# Reading a minibinder interface on an archease domain

The starting design is an 80-residue minibinder modelled with two helices lying against its target, an archease domain-containing protein from unclassified candidate division Zixibacteria.

Target sequence: MPYKYTDIYSTADVGMIVTGRSLNELFADAALGLTEVVVDLEGLDDGRQIDIELEADSLDDLFFIWLSEVVYHKDADSFLVKKVNVNIETVGRIKLKAELYGDTIDPLRHTLKVDVKAVTLYRLKVEQINDHWRGEAVFDL

Starting binder sequence: DPDRDYRRFRREVEAFLAAGETEFVFRLPELAFVVTYRRTKDGKESRLRVSYDEEKVTAEEVRLAGLMAYYIERRAKIAR

In silico complex, binder last:
Amino acid sequence: MPYKYTDIYSTADVGMIVTGRSLNELFADAALGLTEVVVDLEGLDDGRQIDIELEADSLDDLFFIWLSEVVYHKDADSFLVKKVNVNIETVGRIKLKAELYGDTIDPLRHTLKVDVKAVTLYRLKVEQINDHWRGEAVFDL
Amino acid sequence: DPDRDYRRFRREVEAFLAAGETEFVFRLPELAFVVTYRRTKDGKESRLRVSYDEEKVTAEEVRLAGLMAYYIERRAKIAR
């Protein structure tokens, strides 16, 4: 499994750990892991598309802003991410371009679970471990 | 502690938005920097300012201020 959760039934937050063989995989799977806190992914269509471009001074900041964008579009556009294409360039300032495919929140079609209010700075980290990448984040519910 | 400061900031922003107020001010301990957000009552115009003493502020505080600015601008857009 590319992601798993910690402390799921905390009244205040839930943690997530993600692994990937590349930064692109890590970020894509992290977006899906966040979404699966909110909804069962199985019931989602992928007919809507949102494109995102981000820049940051570090991978940790990029990861924070990336996950925060997923939360933002969920709240602003009722958008739930089902599939992600991500390209990250680390030469110079770190840049991310992404195509997010997903669905509009529909309680009649979707199995909604628990809302994510915000991404926190607690334990937020992206690091390379041997031949793969690990990300950690904690979400306020 | 950056995480504690960020959590307090988010709580105050949400209270500000829920109250429908037009001016928000947040200060870090020892006044290393100040985040000020002002908006018109209809939310169509807004101004965000981050003010700090470059001789006293640390690089981590500047980064935190940037993340705080990102948060309030995004949340204010949703509220209006």

On the binder's first helix, Asp3 hydrogen-bonds to the backbone of target Tyr122, and Arg10 rests on target Ala118 while forming a salt bridge with target Asp140. Binder Tyr6 and, from the second helix, Leu67 share a hydrophobic patch made of target Phe64 and Leu121.

Further along the second helix, Tyr70 lies across target Ile65, Ser68 and Glu69, and Ile78 meets target Tyr72 and Ala76. Binder Arg63, Arg74 and Arg75 pair with target Asp61, Glu69 and Asp75, respectively.

All structures and outcomes here are computed, with each effect reflecting how a predicted interface is rated rather than any measurement. Every round makes replacements in the binder, beginning from the running best.

## Round 1: R10F and R74V

With R10F and R74V, the design ranks far worse than the start. The variant has no reliable pose, so only the old contacts can guide us. Neither hydrophobic side chain can supply the arginines' salt bridges to target Asp140 and Glu69, which may explain the drop. The start remains the running best.

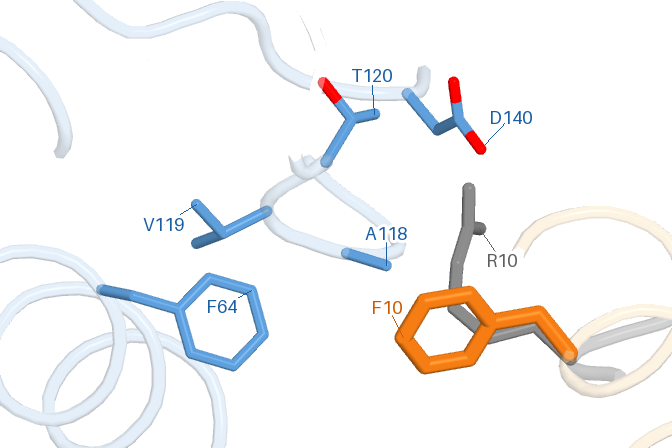
R10F laid onto the earlier pose near target Ala118 and Asp140, with the old side chain gray, the new one orange and target residues blue. Each close-up shows one of several predicted models, with close polar atoms joined by dashes; a bond that most other predictions lack is treated as absent in the text.

## Round 2: R74L and I78L

R74L with I78L also ranks far worse, and its placement is uncertain. Both original residues lie against target Tyr72. Leucine keeps hydrocarbon at each position, but it cannot pair with target Glu69 as Arg74 does, and it branches differently from Ile78. Either difference could matter.

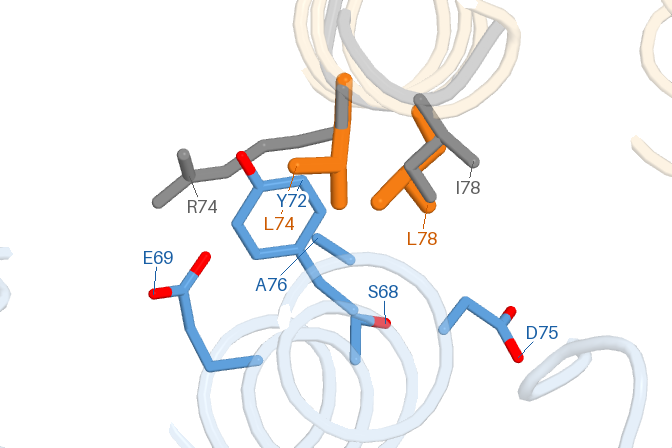
R74L and I78L laid onto the earlier pose, with target Glu69, Tyr72 and Ala76.

## Round 3: R10I and R63H

Predicted binding is far weaker with R10I and R63H, and no dependable pose emerges. The arginines normally reach target Asp140 and Asp61. Isoleucine is uncharged and histidine is shorter and mostly neutral, so both salt bridges are probably forfeited.

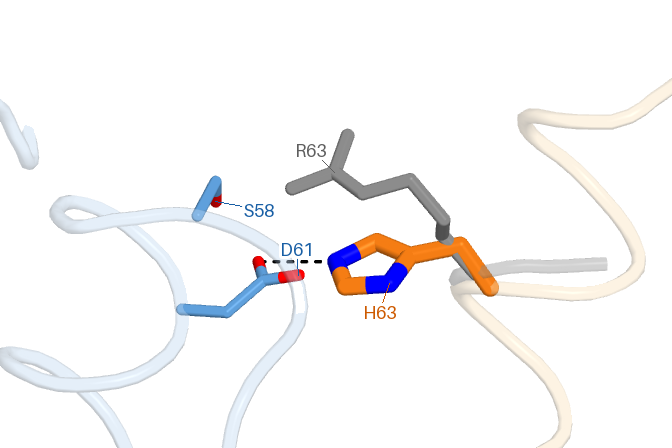
R63H beside target Ser58 and Asp61.

## Round 4: E14R and L67F

Predicted affinity rises sharply with E14R and L67F. Binder Phe67 keeps leucine's contacts with target Phe64 and Leu121 and extends to target Asp61, suggesting that the broad ring covers the patch more fully. Binder Glu14 has no lasting contact, whereas Arg14 grazes target Asp140, putting a positive charge near that acid in place of a negative one.

Both changes are chemically plausible gains, and their shares cannot be separated. The pair is carried forward as the running best.

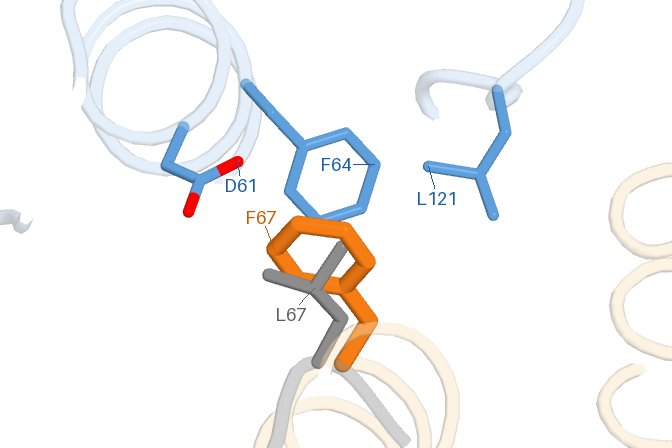
L67F with target Asp61, Phe64 and Leu121.

## Round 5: F67L and K77P

The combination of F67L and K77P ranks far worse than the new running best, with no trustworthy pose. Returning to leucine removes the ring that reaches target Asp61. Binder Lys77 only brushes target Tyr72, but proline lacks the backbone hydrogen that a helix uses for bonding and may distort this segment. The loss therefore cannot be assigned to position 67 alone.

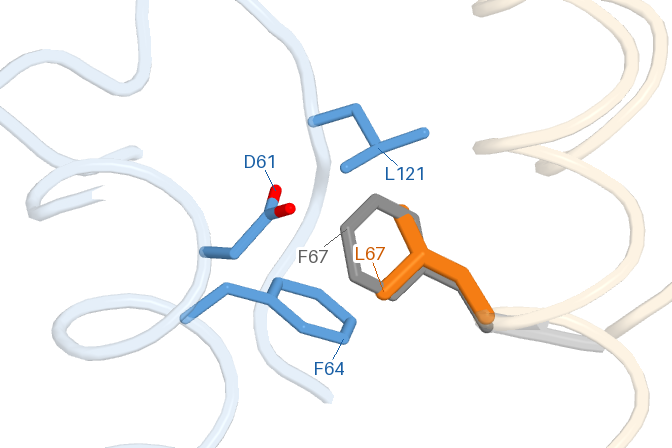
F67L with target Asp61, Phe64 and Leu121.

## Round 6: R10Q and Y71S

Predicted binding is greatly reduced by R10Q and Y71S. Binder Gln10 only skims target Ala118 and Val119, and the salt bridge to target Asp140 is gone. Ser71 loses the faint touch that tyrosine makes on target Ala118. Binder Asp3, which in the running best also grips target Leu121, loses that hydrogen bond and packing, so the disturbance seems to spread along the first helix.

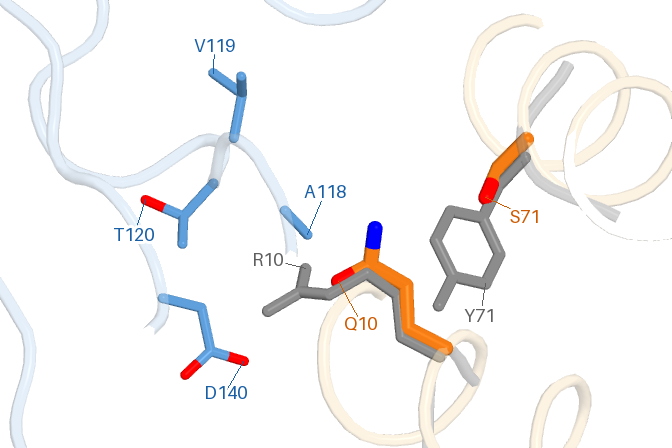
R10Q and Y71S near target Ala118, Val119 and Asp140.

## Round 7: D3M and R80M

D3M and R80M give far weaker predicted binding. Binder Met3 still leans on target Tyr122, but it gives up the packing on target Leu121 and the hydrogen bonds to the backbone of both residues. Position 80 has no persistent contact before or after. The visible loss is thus at position 3, where aspartate's oxygens appear well suited to the target's loop, although an indirect effect of R80M remains possible.

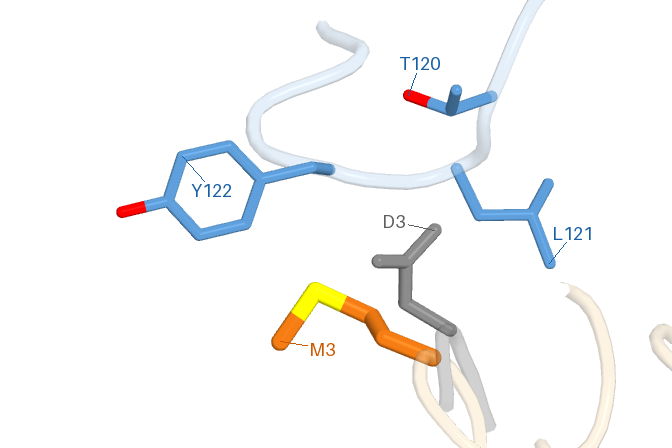
D3M beside target Thr120, Leu121 and Tyr122.

## Round 8: R63Y and F67I

With R63Y and F67I, predicted affinity falls steeply. Binder Tyr63 still lies against target Asp61, but offers a neutral hydrogen bond in place of the salt bridge. Ile67 retains target Phe64 and Leu121 while losing Asp61. Both replacements seem to loosen the hold on the same target residue, even though much of the contact survives.

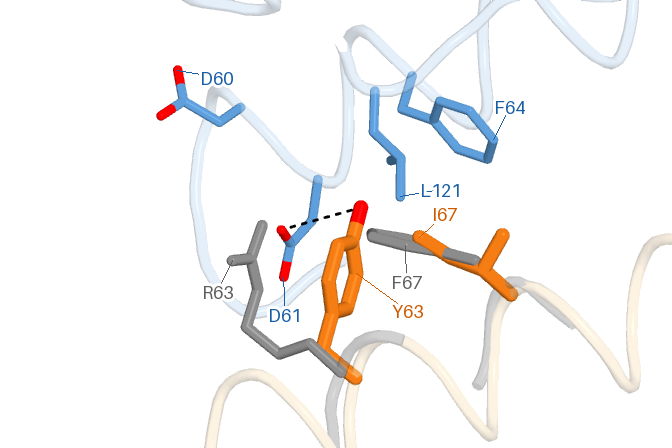
R63Y and F67I with target Asp61, Phe64 and Leu121.

## Round 9: Y6M and R10V

The design carrying Y6M and R10V ranks worse, though by less than the earlier losses. Binder Met6 keeps target Leu121 but no longer meets target Phe64. Val10 scarcely reaches target Ala118 and has no charge for Asp140. Binder Arg7 newly settles against target Thr120, but the contacts do not clearly explain the smaller drop.

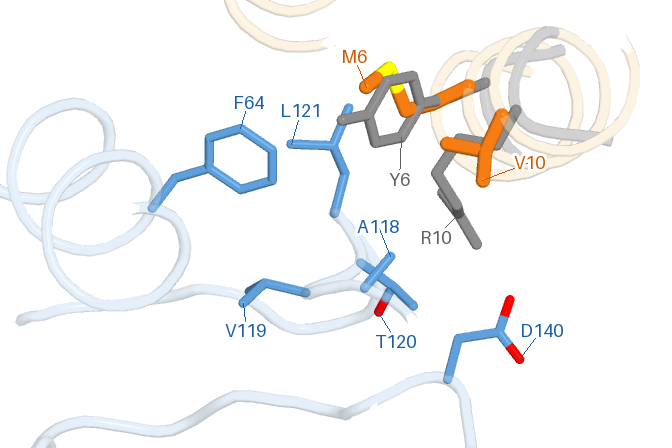
Y6M and R10V with target Phe64, Ala118, Leu121 and Asp140.

## Round 10: Y6K and R14K

Predicted binding is much weaker with Y6K and R14K, and the variant cannot be placed with confidence. Lysine at position 6 trades an aromatic ring for a charge beside target Phe64 and Leu121, probably a poor match. R14K preserves the charge at a marginal contact with target Asp140 and looks milder, but is not tested alone.

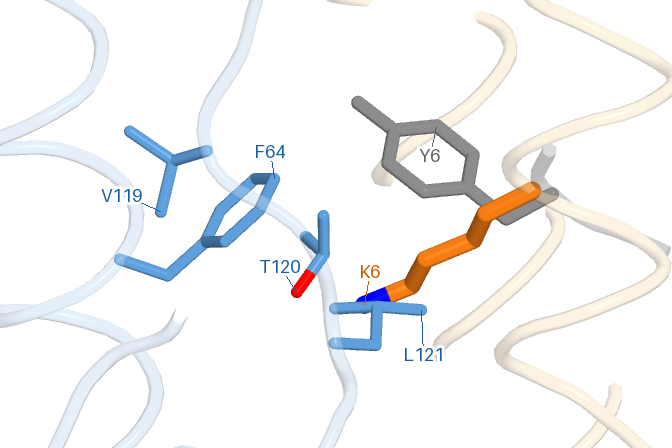
Y6K laid onto the earlier pose, with target Phe64 and Leu121.

## Round 11: Y6L and R74V

Y6L together with R74V ranks far worse and yields no convincing pose. Leucine is hydrophobic, yet may not span target Phe64 and Leu121 as tyrosine does. Valine again removes the charge facing target Glu69, so the requirements of position 6 remain entangled with those of position 74.

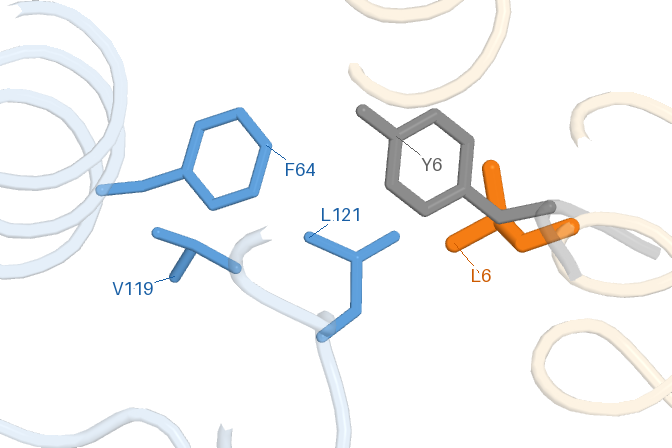
Y6L laid onto the earlier pose, with target Phe64, Val119 and Leu121.

## Round 12: D3F and R74N

Predicted affinity falls a long way with D3F and R74N, leaving the pose unresolved. Phenylalanine's ring cannot reproduce aspartate's hydrogen bonds to the backbone of target Leu121 and Tyr122. Asparagine is polar, but short and neutral, and is probably a poor substitute for an arginine that both pairs with target Glu69 and lies along target Tyr72.

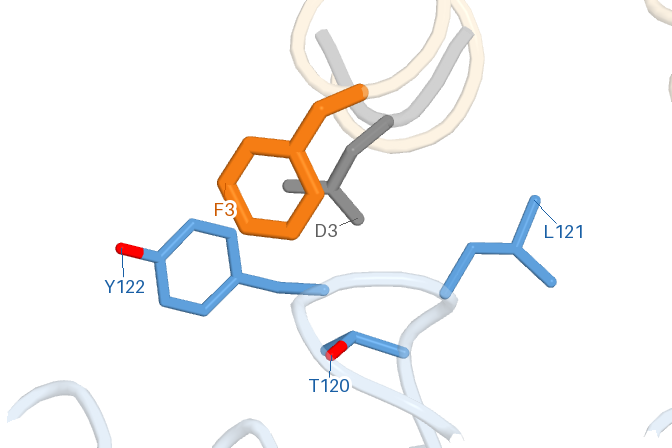
D3F beside target Thr120, Leu121 and Tyr122.

## Round 13: R74K and I78Q

With R74K and I78Q, the design ranks far worse and lacks a dependable pose. Lysine keeps the charge for target Glu69, but not arginine's flat guanidinium group, which may suit target Tyr72. Glutamine puts a polar amide where isoleucine meets target Tyr72 and Ala76. Since both change together, the round does not establish that lysine alone would be harmful.

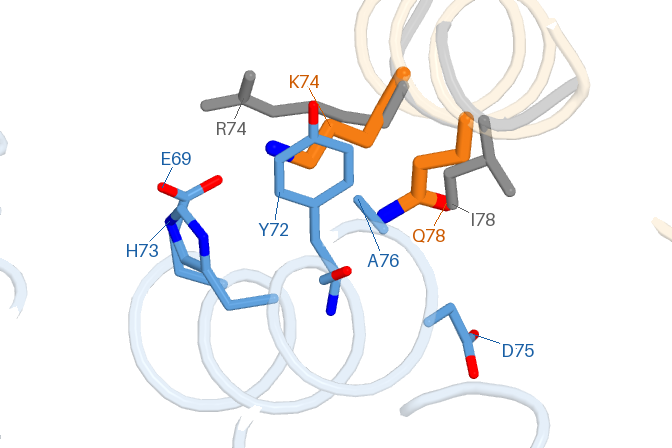
R74K and I78Q laid onto the earlier pose, with target Glu69, Tyr72 and Ala76.

## Round 14: D3S and Y6I

D3S and Y6I greatly reduce predicted binding, and the binder's position is again uncertain. Serine can form hydrogen bonds, but has less reach than aspartate toward the target's loop. Isoleucine lacks tyrosine's broad face for target Phe64. Both original residues touch target Leu121, so that spot may lose support from both sides.

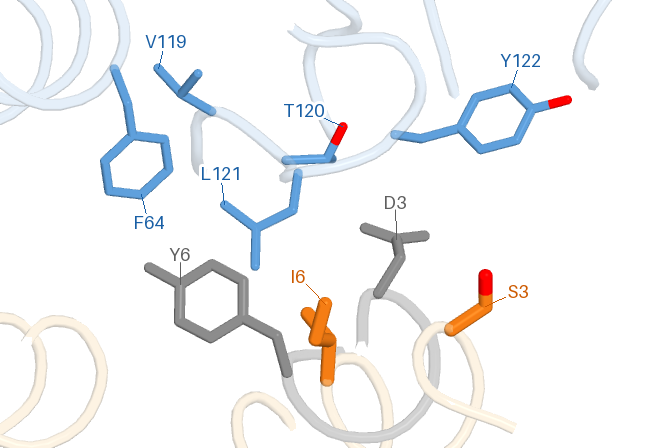
D3S and Y6I laid onto the earlier pose, with target Phe64, Leu121 and Tyr122.

## Round 15: R10N and R74V

Predicted binding is far weaker with R10N and R74V. Here a pose is available: binder Asn10 hardly meets target Ala118, Val74 still rests on target Tyr72, and the salt bridges to target Asp140 and Glu69 both disappear. Binder Arg7 gains contact with target Thr120, as in round 9. Packing apparently does not make up for the missing charge pairs.

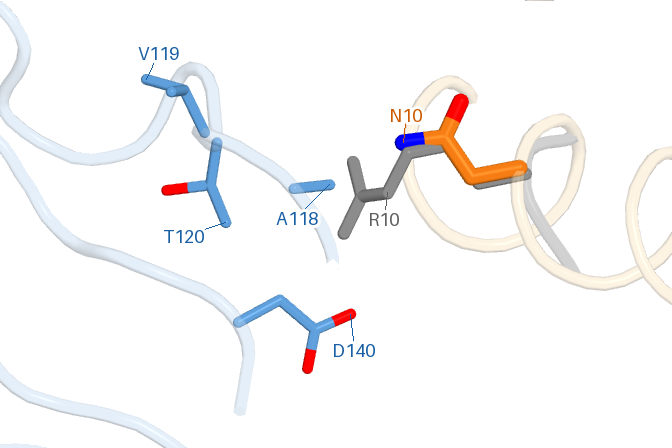
R10N near target Ala118 and Asp140.

## Round 16: R10K and F67L

R10K with F67L ranks far worse, without a reliable pose. Lysine could in principle pair with target Asp140, though its reach and bonding geometry differ from arginine's. Leucine again removes the ring that spans target Asp61, Phe64 and Leu121. Keeping a positive charge at position 10 is not enough in this combination.

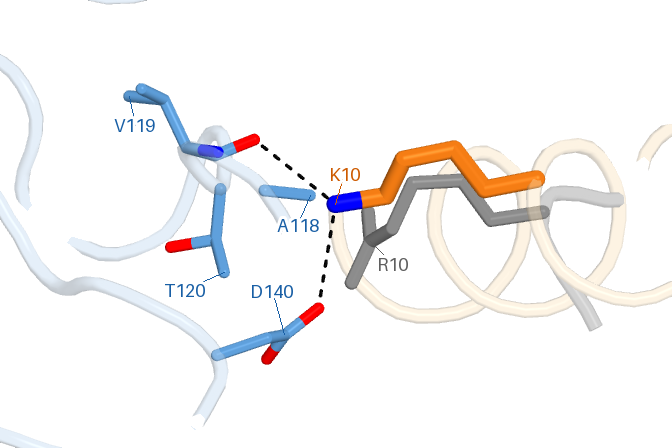
R10K near target Ala118 and Asp140.

## Round 17: V62R and I72L

Predicted binding is improved by V62R and I72L. Neither binder position makes sustained contact with the target before or after, so the contacts do not explain the gain. Arginine and leucine generally favor helices more than the beta-branched valine and isoleucine, and might steady the second helix, but that is conjecture. Both replacements are kept.

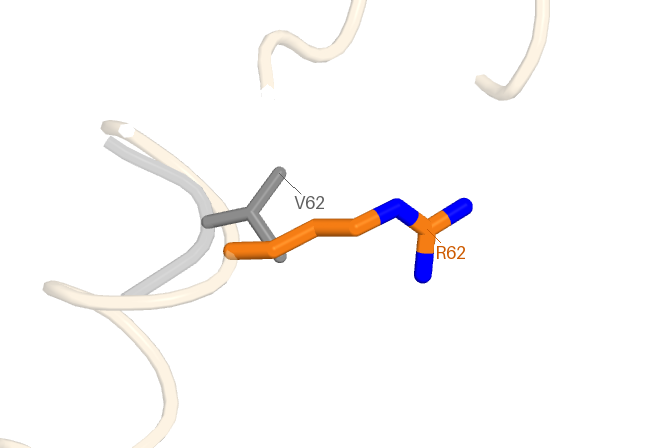
V62R, with no target residue close enough to be drawn.

## The resulting design

The overall best comes from round 17 and carries E14R, V62R, L67F and I72L. It ranks far better than the start, and its interface is predicted with confidence.

Final binder sequence: DPDRDYRRFRREVRAFLAAGETEFVFRLPELAFVVTYRRTKDGKESRLRVSYDEEKVTAEERRLAGFMAYYLERRAKIAR

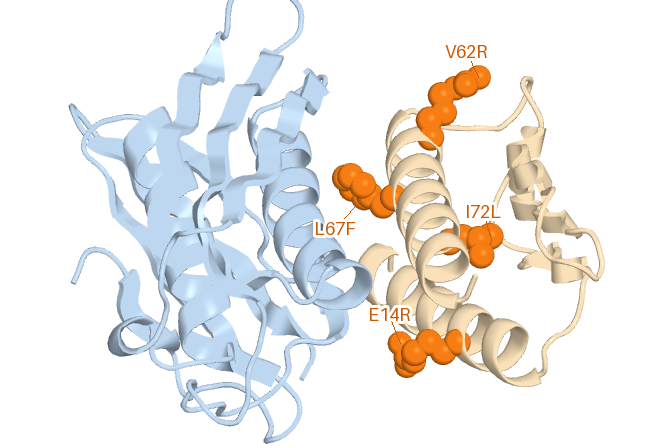
The whole final complex, with the target pale blue, the binder pale orange and side chains that differ from the start as orange spheres.

## What this target wants from a binder

The predictions favor aromatic side chains over target Phe64 and Leu121, supplied by binder Tyr6 and Phe67. Around them, they favor long, positive side chains facing acids: binder Arg10, Arg63 and Arg74 for target Asp140, Asp61 and Glu69. At the ends of the interface, binder Asp3 accepts hydrogen bonds from the target's loop backbone, and hydrophobic Ile78 covers target Tyr72 and Ala76.

Binder Tyr70, which packs along the target's helix and hydrogen-bonds to Glu69, and binder Arg75, which pairs with target Asp75, also carry the modelled interface, though neither is varied.

The predictions argue against neutralizing the bridging arginines, exchanging the central rings for nonaromatic side chains, removing Asp3's carboxylate or putting proline in the second helix. Even lysine for arginine cannot be assumed safe. Because every round changes two positions, these preferences are inferred from pairs. The favored designs keep the existing polar contacts while broadening coverage of the hydrophobic patch and adding positive charge near the interface.